Case study: a minibinder against the phosphate transport accessory protein PhoU

The target is the phosphate-specific transport system accessory protein PhoU, from the Bacteroidota/Chlorobiota group; the chain used here may be one domain of it.

Target sequence: MDKRHFDVELDQLRHKLVMMATKVEILINYSIEAIRKRDAAVVGTATAMDKEIDQMEIDIEEAAISLIARHQPAAGDLRFLVGAIKINNDLERIGDHGVNIAQSAALLAGRPAVKVLADIPWMAGLAVSMLKDSLDSFISANPEKAREVCTRDDQVDDLKDQILSIVLTFMMENPGFISEGMTLILVARNLERIADLATDISEEAIYIHQGKVIKHGAEQQSEEGEATR

Starting binder, the first reference: MSIVSLMLFVMLMLFDDDADDISLEEFEKEVDSGESKDYFRSLLNSAGGDDFDISDEIIDIAFSSSSSSSEEIDKVLQRFIQILLRYVRRR

In silico complex, binder last:
Amino acid sequence: MDKRHFDVELDQLRHKLVMMATKVEILINYSIEAIRKRDAAVVGTATAMDKEIDQMEIDIEEAAISLIARHQPAAGDLRFLVGAIKINNDLERIGDHGVNIAQSAALLAGRPAVKVLADIPWMAGLAVSMLKDSLDSFISANPEKAREVCTRDDQVDDLKDQILSIVLTFMMENPGFISEGMTLILVARNLERIADLATDISEEAIYIHQGKVIKHGAEQQSEEGEATR
Amino acid sequence: MSIVSLMLFVMLMLFDDDADDISLEEFEKEVDSGESKDYFRSLLNSAGGDDFDISDEIIDIAFSSSSSSSEEIDKVLQRFIQILLRYVRRR
């Protein structure tokens, strides 16, 4: 079995991961739009999208395990395939948080709108950008991009705390808002978890690619060169 | 969905990183077990510091909701919000 055939299959796995991450991004954006619209109908669509994401996770895991079993790849390619399995799980978990946001939109449906200025859309933009960049850093072997994603996690954490403080203070002053406020807290928490998981993807990208350039003698780097050829 | 169930779900989502993948619908089906009461007491105690009596009162009222008055529930919600505010400020 030649290295060119393995490289094609590895690229196919990368494309599957990109497709899954794109679906997850679409789910999150759809769920956040439903928060603004207070659209309960979103839950059925979001659940269907998550079922597709779950199937993509199964397919990717099976593909990665099959590549390991059939090709017995060298340390660098093995490390990438194991990392792909871990990132695959992180993407599925991000999808679950997207569904939770959609369910929060359903909780808001039919309630009178109370105008509270909270930076939920801003926080969502940060989390989604971190997801996109974290996966790109893994696929493109770009650990500097991965490190930059990790620095943004502090911004998301700070924004979550700001949102919670604003919402909790308004709930104290306005008991009729308590149910809506708790729902918005759930949304902010889910967005924080999405960002945390994007950071985990970036950390895996750093680990895999830093390991490839670290020499324990010449063998590790020679094996990676052979496998990628 | 009751306001008390929503409060308990917020506790789960904020204070247990290992359990935050559960959906709201799954949560509502599973929250009635006796083991759930002890679990949520432990979560709230960890968030509220050493005030075990306040946490016990909140959890006792939350899990006796069929017999609780609206005044008791309102008091519980206000105490929970105060705990959350302290939690956010400690970070």

Nothing here was measured: the structures, the contacts and the effects on binding are all computed predictions.

1. If serine 23 to leucine, glutamine 78 to methionine, phenylalanine 80 to methionine and leucine 84 to phenylalanine are introduced into the binder together, predicted binding to the target weakens plainly. The reference stays as it was. On the binder's last helix, Phe84 keeps the old contact with target Leu168 and adds Met182, but Met78 and Met80 lose the light touches their predecessors had. In a loop, Leu23 now rests on target Asp96, an acid to which a greasy side chain offers little. Across the interface, binder Ile3 lets go of Met182 and Leu6 of Ser179. The bulkier Phe84 may be crowding the first helix, though the four changes cannot be separated.

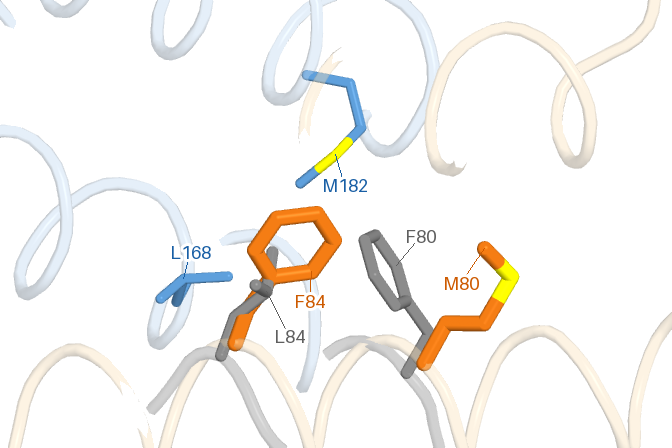
Binder changes leucine 84 to phenylalanine and phenylalanine 80 to methionine near target Leu168 and Met182, with old side chains gray, new ones orange and target residues blue. The close-ups each come from a single predicted structure, whose polar contacts are dashed; the description keeps to bonds found in a majority of the models.

2. If valine 10 to tyrosine, aspartate 21 to leucine, glutamate 25 to histidine and leucine 84 to valine are applied to the binder, predicted binding goes down by a large margin, and the reference is kept. In the reference, Val10 sits mid-way along the first helix against target Met182 and Leu186, Asp21 forms a salt bridge with target Arg93, and Leu84 covers target Leu168. The variant has no dependable placement on the target, so its new contacts cannot be read. One plausible cost is the loss of Asp21's negative charge opposite Arg93, but the result belongs to all four changes.

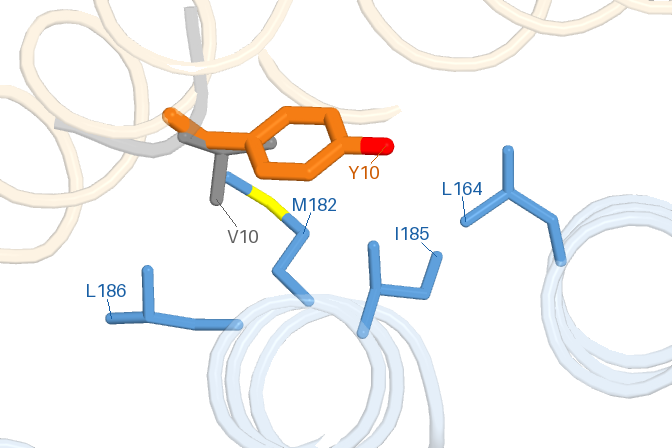
Binder change valine 10 to tyrosine, shown with target Leu164, Met182, Ile185 and Leu186.

3. According to the prediction, leucine 85 to arginine with valine 88 to isoleucine makes the binder plainly worse at holding the target. The reference is unchanged. Both residues lie on the last helix. Arg85 still covers target Leu168 and reaches Met172 as well; Ile88 keeps Leu164, gains Ser165 and Leu168, and gives up Asp161. Nearby, binder Ile81 loses target Ile178 and Gln82 loses Met172. The changed positions themselves gain about as much as they lose, so the contacts do not really explain the drop.

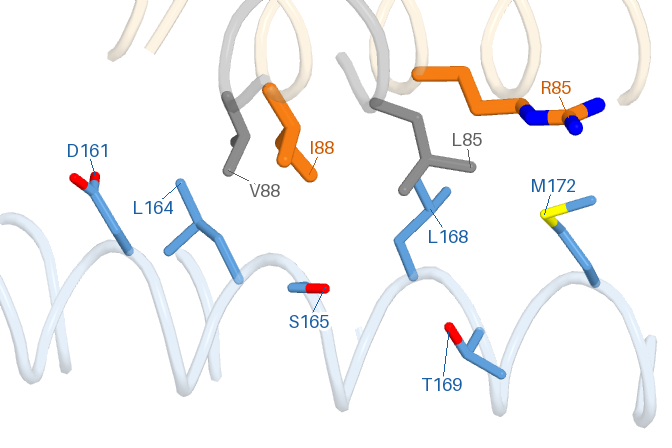
Binder changes valine 88 to isoleucine and leucine 85 to arginine, beside target Asp161, Leu164, Ser165, Leu168, Thr169 and Met172.

4. I would call methionine 13 to tryptophan with aspartate 21 to arginine a clear loser for predicted binding, far below the reference, which stays in place. Trp13, near the end of the first helix, keeps target Leu186 and its backbone hydrogen bond to Arg189, and spreads onto His97, Asn100 and Asn190. Arg21 is another matter: the salt bridge to target Arg93 is gone, and the new positive charge lies close to that same arginine, although it does pair with target Glu92. Repulsion between like charges is a likely part of the loss. Binder Asp20 also stops packing on target Arg193.

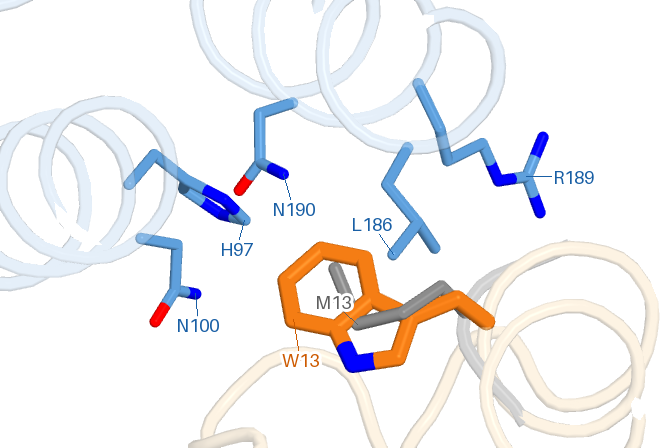
Binder change methionine 13 to tryptophan, among target His97, Asn100, Leu186, Arg189 and Asn190.

5. Grafting isoleucine 3 to leucine, valine 10 to isoleucine, isoleucine 81 to glutamate and leucine 84 to arginine onto the reference is predicted to loosen its grip on the target severely. The reference carries on. Before the changes, Ile81 on the last helix nestles among target Leu168, Met171, Met172 and Ile178, with Leu84 beside it on Leu168. The variant's position on the target is not predicted reliably. Putting charged side chains at 81 and 84, against so oily a patch, is the likeliest fault, since the swaps at 3 and 10 are mild in character.

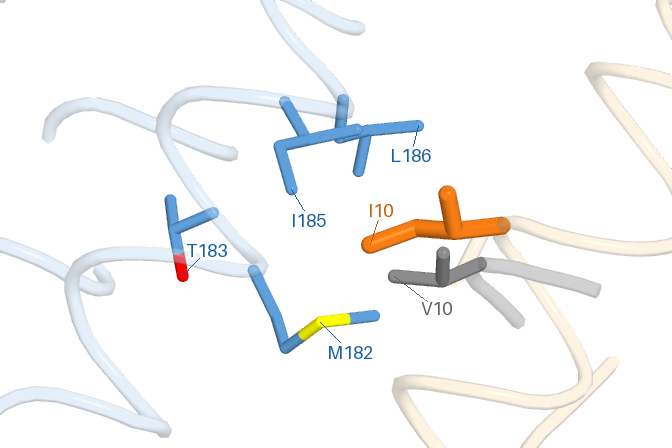
Binder change valine 10 to isoleucine, facing target Met182, Thr183, Ile185 and Leu186.

6. If isoleucine 3 to leucine and serine 68 to alanine are introduced into the binder, predicted binding to the target stays about the same. The reference is therefore retained and neither change is carried forward. Leu3, near the start of the first helix, keeps its contact with target Ser179 but gives up Met182. Residue 68 lies in a loop and has no steady contact with the target either way. Leucine and isoleucine are equal in size and greasiness, which probably explains why so little changes.

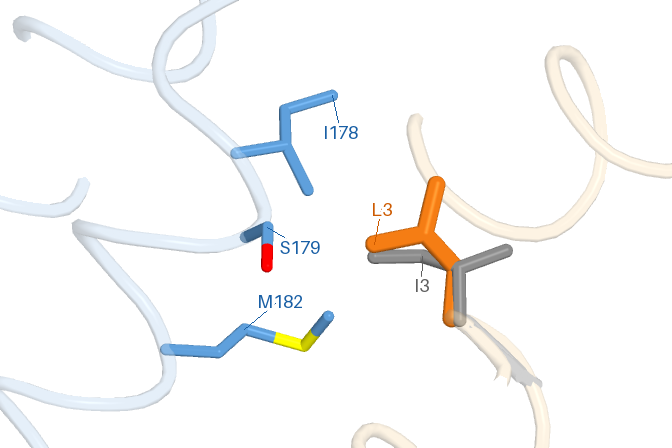
Binder change isoleucine 3 to leucine, next to target Ile178, Ser179 and Met182.

7. If methionine 7 to leucine, leucine 24 to phenylalanine, leucine 85 to glycine and valine 88 to tyrosine are applied to the binder, predicted binding goes down sharply. The reference remains. Leu7 only grazes target Met182, where Met7 had packed firmly. Phe24, on the second helix, trades target Leu107 for slight touches on Asn100 and Gln103. Gly85 loses Leu168, while Tyr88 leaves Asp161 but holds Leu164 and adds Leu168. Glycine has no side chain with which to cover the target, so the gap at 85 probably contributes, alongside the weakened contacts at 7 and 24.

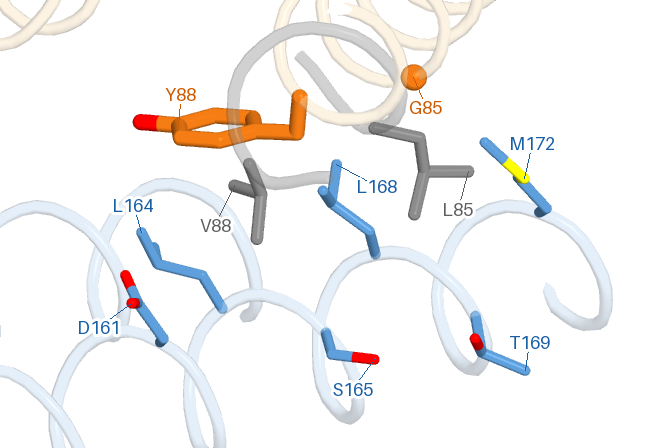
Binder changes valine 88 to tyrosine and leucine 85 to glycine, near target Asp161, Leu164, Ser165, Leu168, Thr169 and Met172.

8. According to the prediction, methionine 7 to glutamine, leucine 14 to glutamate, isoleucine 22 to arginine and glutamine 78 to arginine make the binder much worse at holding the target, and the reference is kept. Gln7 still covers target Met182. Glu14, on the first helix, forms a salt bridge with target Lys160 but gives up the packing on Ile185 and Arg189 that Leu14 supplied. Arg22 has no steady contact, and Arg78 brushes only Met172. The new charge pair may not repay the greasy contact lost at 14, though the other changes share the blame.

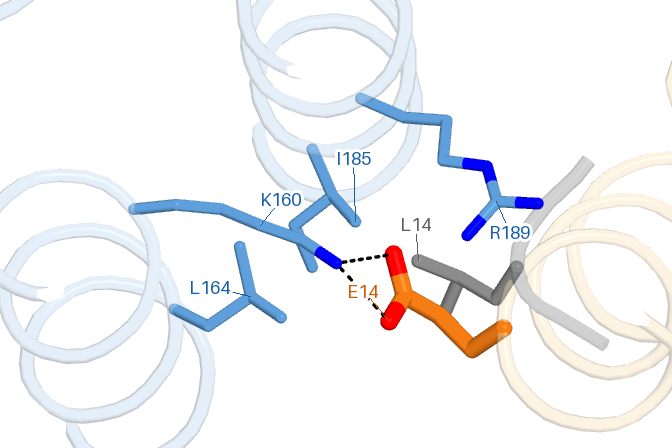
Binder change leucine 14 to glutamate, with target Lys160, Leu164, Ile185 and Arg189.

9. I would call isoleucine 3 to leucine, methionine 7 to serine, isoleucine 54 to valine and leucine 85 to arginine, taken together, a winner for predicted binding. This variant becomes the new reference, and all four changes are carried forward. Leu3 packs on target Ile178 and Ser179, Ser7 still rests on Met182, and Arg85 holds Leu168 while adding Met172. Val54 lies in a loop away from the target. Elsewhere, binder Leu84 gains Met182 and Tyr87 gains Leu164, while Ile81 loses Leu168. Arginine's long chain can lie along greasy residues, which may help at 85, but no single change can be credited.

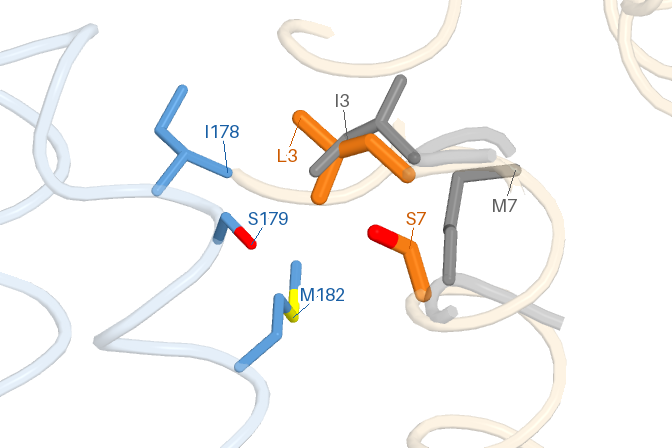
Binder changes isoleucine 3 to leucine and methionine 7 to serine, against target Ile178, Ser179 and Met182.

10. Grafting valine 10 to tryptophan and aspartate 20 to tyrosine onto the new reference is predicted to loosen its grip on the target greatly. The reference stands. In it, Val10 packs on target Met182 and Ile185, and Asp20, in the loop after the first helix, forms a salt bridge with target Arg193. No trustworthy placement is predicted for the variant. Tryptophan is far larger than valine and may simply not fit at 10, but the loss of Asp20's charge could matter too.

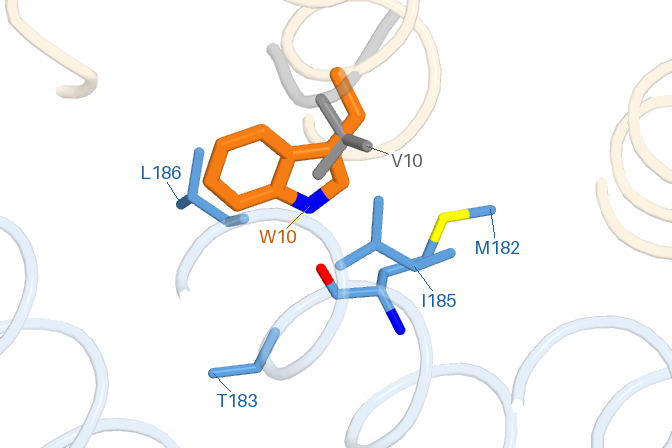
Binder change valine 10 to tryptophan, laid onto the earlier design's pose, with target Met182, Thr183, Ile185 and Leu186.

11. If leucine 6 to valine and arginine 85 to serine are introduced into the binder, predicted binding to the target weakens greatly. The reference does not change. Val6, on the first helix, makes only slight contact with target Met182 and Thr183, where Leu6 had packed on Met182. Ser85 loses Met172 and barely reaches Leu168. Both new side chains are shorter than the old, and lost reach on both helices is the likely reason.

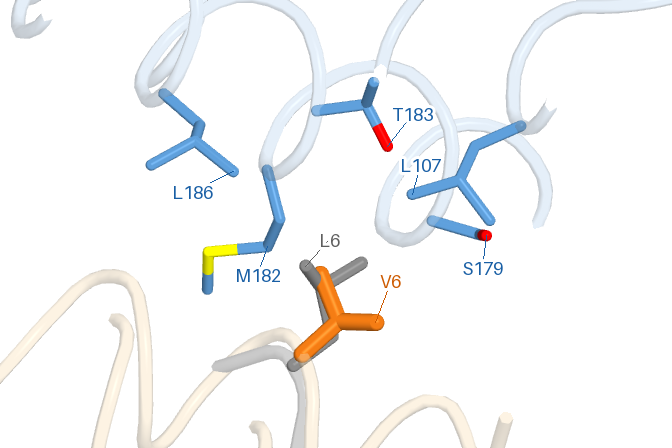
Binder change leucine 6 to valine, around target Leu107, Ser179, Met182, Thr183 and Leu186.

12. If valine 10 to asparagine, methionine 13 to glutamate, aspartate 20 to lysine and valine 88 to serine are applied to the binder, predicted binding goes down heavily, and the reference is retained. Val10 and Val88 had faced greasy target residues, Met13 had packed on Leu186, and Asp20 had paired with Arg193. The variant's pose is too uncertain to show what replaces these contacts. Lysine at 20 would set a positive charge where the target already presents Arg193, a probable source of repulsion, though the other three changes may also contribute.

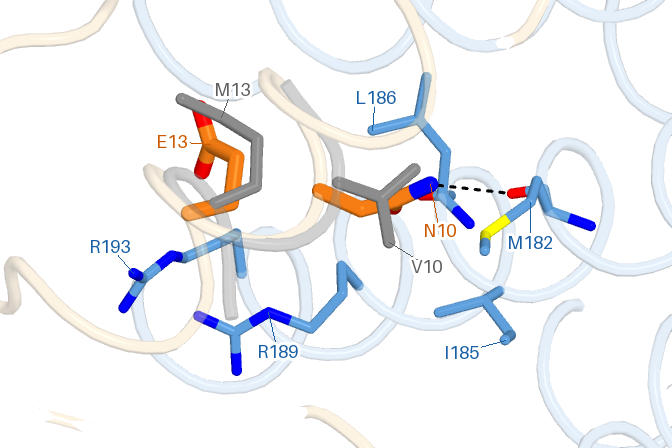
Binder changes valine 10 to asparagine and methionine 13 to glutamate, near target Met182, Ile185, Leu186, Arg189 and Arg193.

13. According to the prediction, phenylalanine 9 to leucine with valine 88 to arginine makes the binder far worse at holding the target. The reference is untouched. Phe9, on the first helix, had packed on target Leu186, and Val88, on the last, on Leu164 and Leu168. No reliable pose remains to compare. A charged arginine facing two leucines is the more obvious mismatch, but the smaller side chain at 9 cannot be cleared of blame.

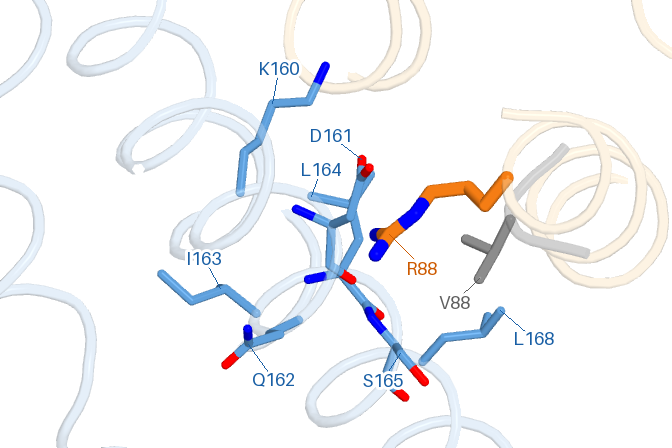
Binder change valine 88 to arginine, laid onto the earlier design's pose, with target Lys160, Asp161, Gln162, Ile163, Leu164, Ser165 and Leu168.

14. I would call aspartate 17 to valine with arginine 85 to glutamine a heavy loser for predicted binding; the reference holds its place. Gln85 keeps both of Arg85's contacts, target Leu168 and Met172. Val17, in the loop after the first helix, has no steady contact, so the salt bridge from Asp17 to target Arg189 disappears. Binder Arg91 also loses its salt bridge with target Asp161, while Tyr87 gains a hydrogen bond to Lys160. The missing charge pairs probably explain much of the fall.

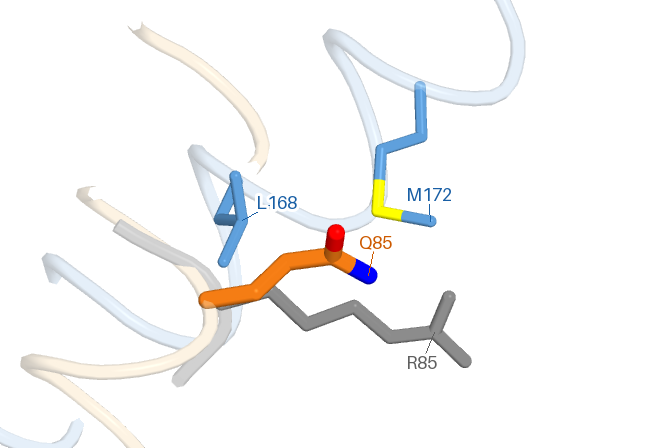
Binder change arginine 85 to glutamine, beside target Leu168 and Met172.

15. Grafting leucine 6 to glutamate, valine 10 to isoleucine, aspartate 16 to arginine and leucine 84 to phenylalanine onto the reference is predicted to loosen its grip on the target badly. The reference continues. Leu6 had packed on target Met182, Val10 on Met182 and Ile185, and Leu84 on Leu168 and Met182, while Asp16 lightly touched Arg189. The variant's own contacts are not predicted with confidence. A charged glutamate in the greasy setting of position 6 is a likely problem, as is a positive charge at 16 near Arg189.

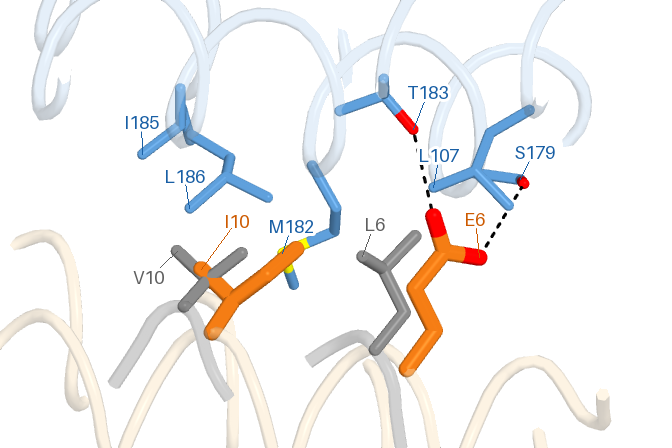
Binder changes leucine 6 to glutamate and valine 10 to isoleucine, facing target Leu107, Ser179, Met182, Thr183, Ile185 and Leu186.

16. If phenylalanine 9 to tyrosine and valine 88 to phenylalanine are introduced into the binder, predicted binding to the target stays about the same. The reference is kept without them. Tyr9 still packs on target Leu186, and Phe88 on Leu164 and Leu168. Binder Asp20 gains a hydrogen bond to target His97, while Tyr87 loses Leu164 and Arg91 loses its packing on Asp161. Both new side chains are aromatic and preserve the main contacts, which fits the flat result.

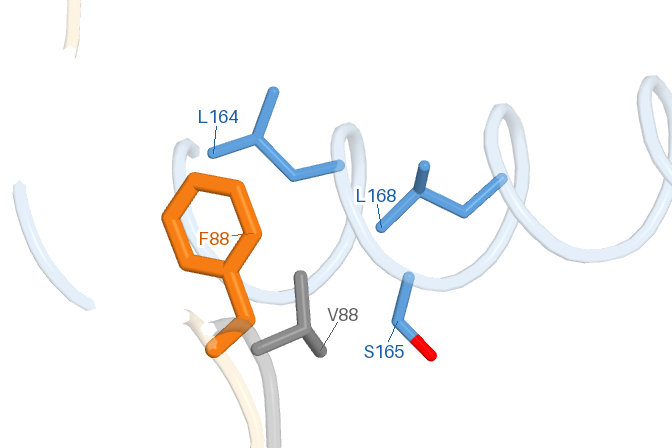
Binder change valine 88 to phenylalanine, near target Leu164, Ser165 and Leu168.

17. If methionine 13 to glutamate, aspartate 20 to tyrosine, arginine 85 to valine and valine 88 to alanine are applied to the binder, predicted binding stays roughly flat, so the reference is not replaced. Tyr20 has no steady contact, and Asp20's salt bridge with target Arg193 is lost; Glu13 forms a new one with the same arginine while still packing on Leu186. Val85 keeps Met172 but not Leu168, and Ala88 keeps Leu164 but not Leu168. The negative charge has in effect moved from 20 to 13, which may offset the thinner packing on the last helix.

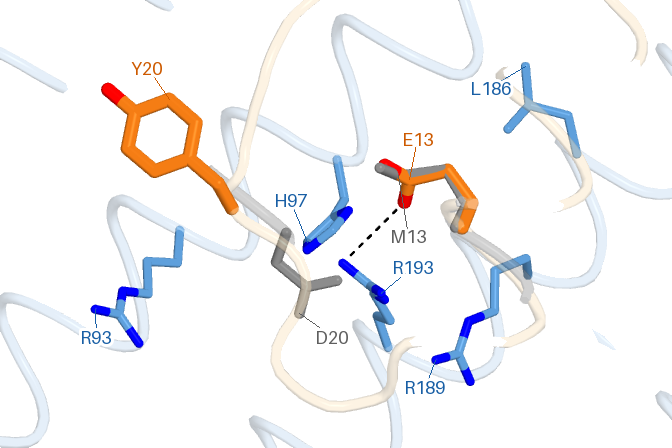
Binder changes methionine 13 to glutamate and aspartate 20 to tyrosine, among target Arg93, His97, Leu186, Arg189 and Arg193.

18. According to the prediction, leucine 6 to tyrosine with serine 64 to asparagine makes the binder better at holding the target. The variant becomes the reference, with both changes carried forward. Tyr6 keeps target Met182, adds Leu107 and Thr183, and forms a hydrogen bond with Thr183. Asn64 has no steady contact with the target. Some packing is lost, including binder Phe9 on Leu186 and Leu14 on Ile185, while Val10 regains Leu186 and Leu77 gains Ile178. Tyrosine pairs a broad ring with a polar hydroxyl, which suits this mixed surface and probably underlies the gain.

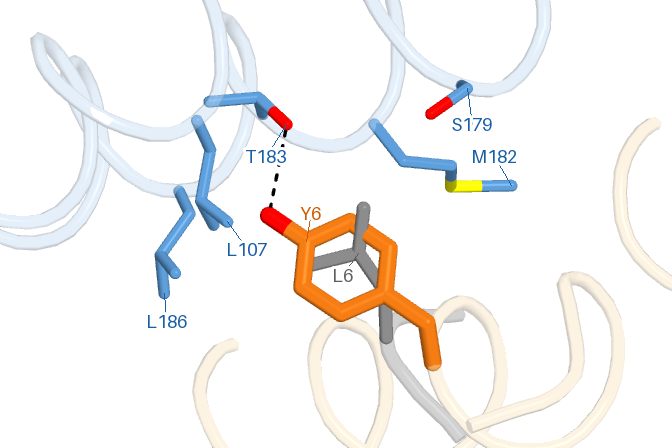
Binder change leucine 6 to tyrosine, with target Leu107, Ser179, Met182, Thr183 and Leu186.

The last variant is the overall best by prediction. It differs from the starting binder by leucine 3, tyrosine 6, serine 7, valine 54, asparagine 64 and arginine 85.

Final binder sequence: MSLVSYSLFVMLMLFDDDADDISLEEFEKEVDSGESKDYFRSLLNSAGGDDFDVSDEIIDIAFNSSSSSSEEIDKVLQRFIQILRRYVRRR

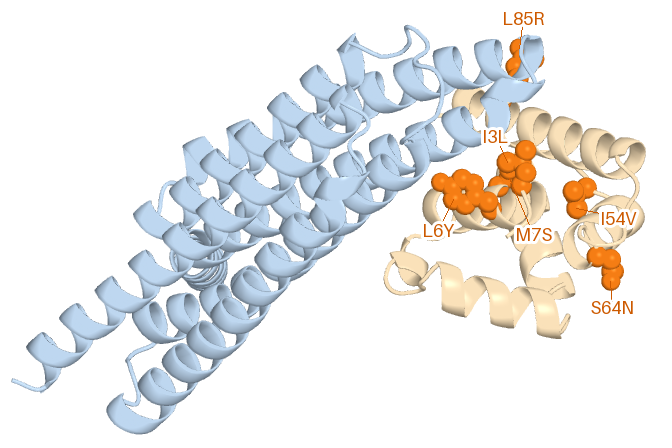
The whole final complex, with the target pale blue, the binder pale orange and the side chains that differ from the start as orange spheres.

What this target wants from a binder

The predictions favor two binder helices laid on a greasy target surface, with acids at its edge. On the first helix, position 3 accepts leucine, and position 6 favors tyrosine over valine or glutamate, to meet Met182, Thr183 and Leu107. Serine is accepted at 7. Position 10 is best left as valine: every variant that changed it fell far, though always with other changes. Position 9 tolerates tyrosine, and 14 seems to need a greasy side chain.

On the last helix, 81 and 84 favor greasy residues facing Leu168, Met172 and Ile178; even phenylalanine at 84 appeared only in losing variants. Position 85 should have some reach: arginine is in the best design, though it also appeared in a losing one, and glycine and serine appeared only in large losses. Position 88 tolerates phenylalanine or alanine, while arginine and serine there accompanied large losses.

Target Arg189 and Arg193 call for acids, supplied by Asp17 and Asp20, and glutamate at 13 may stand in for Asp20. Asp21, opposite Arg93, also looks worth keeping. Above all, avoid positive charge beside these arginines and charged side chains at 6, 81, 84 or 88; most of these lessons come from combined changes and remain provisional.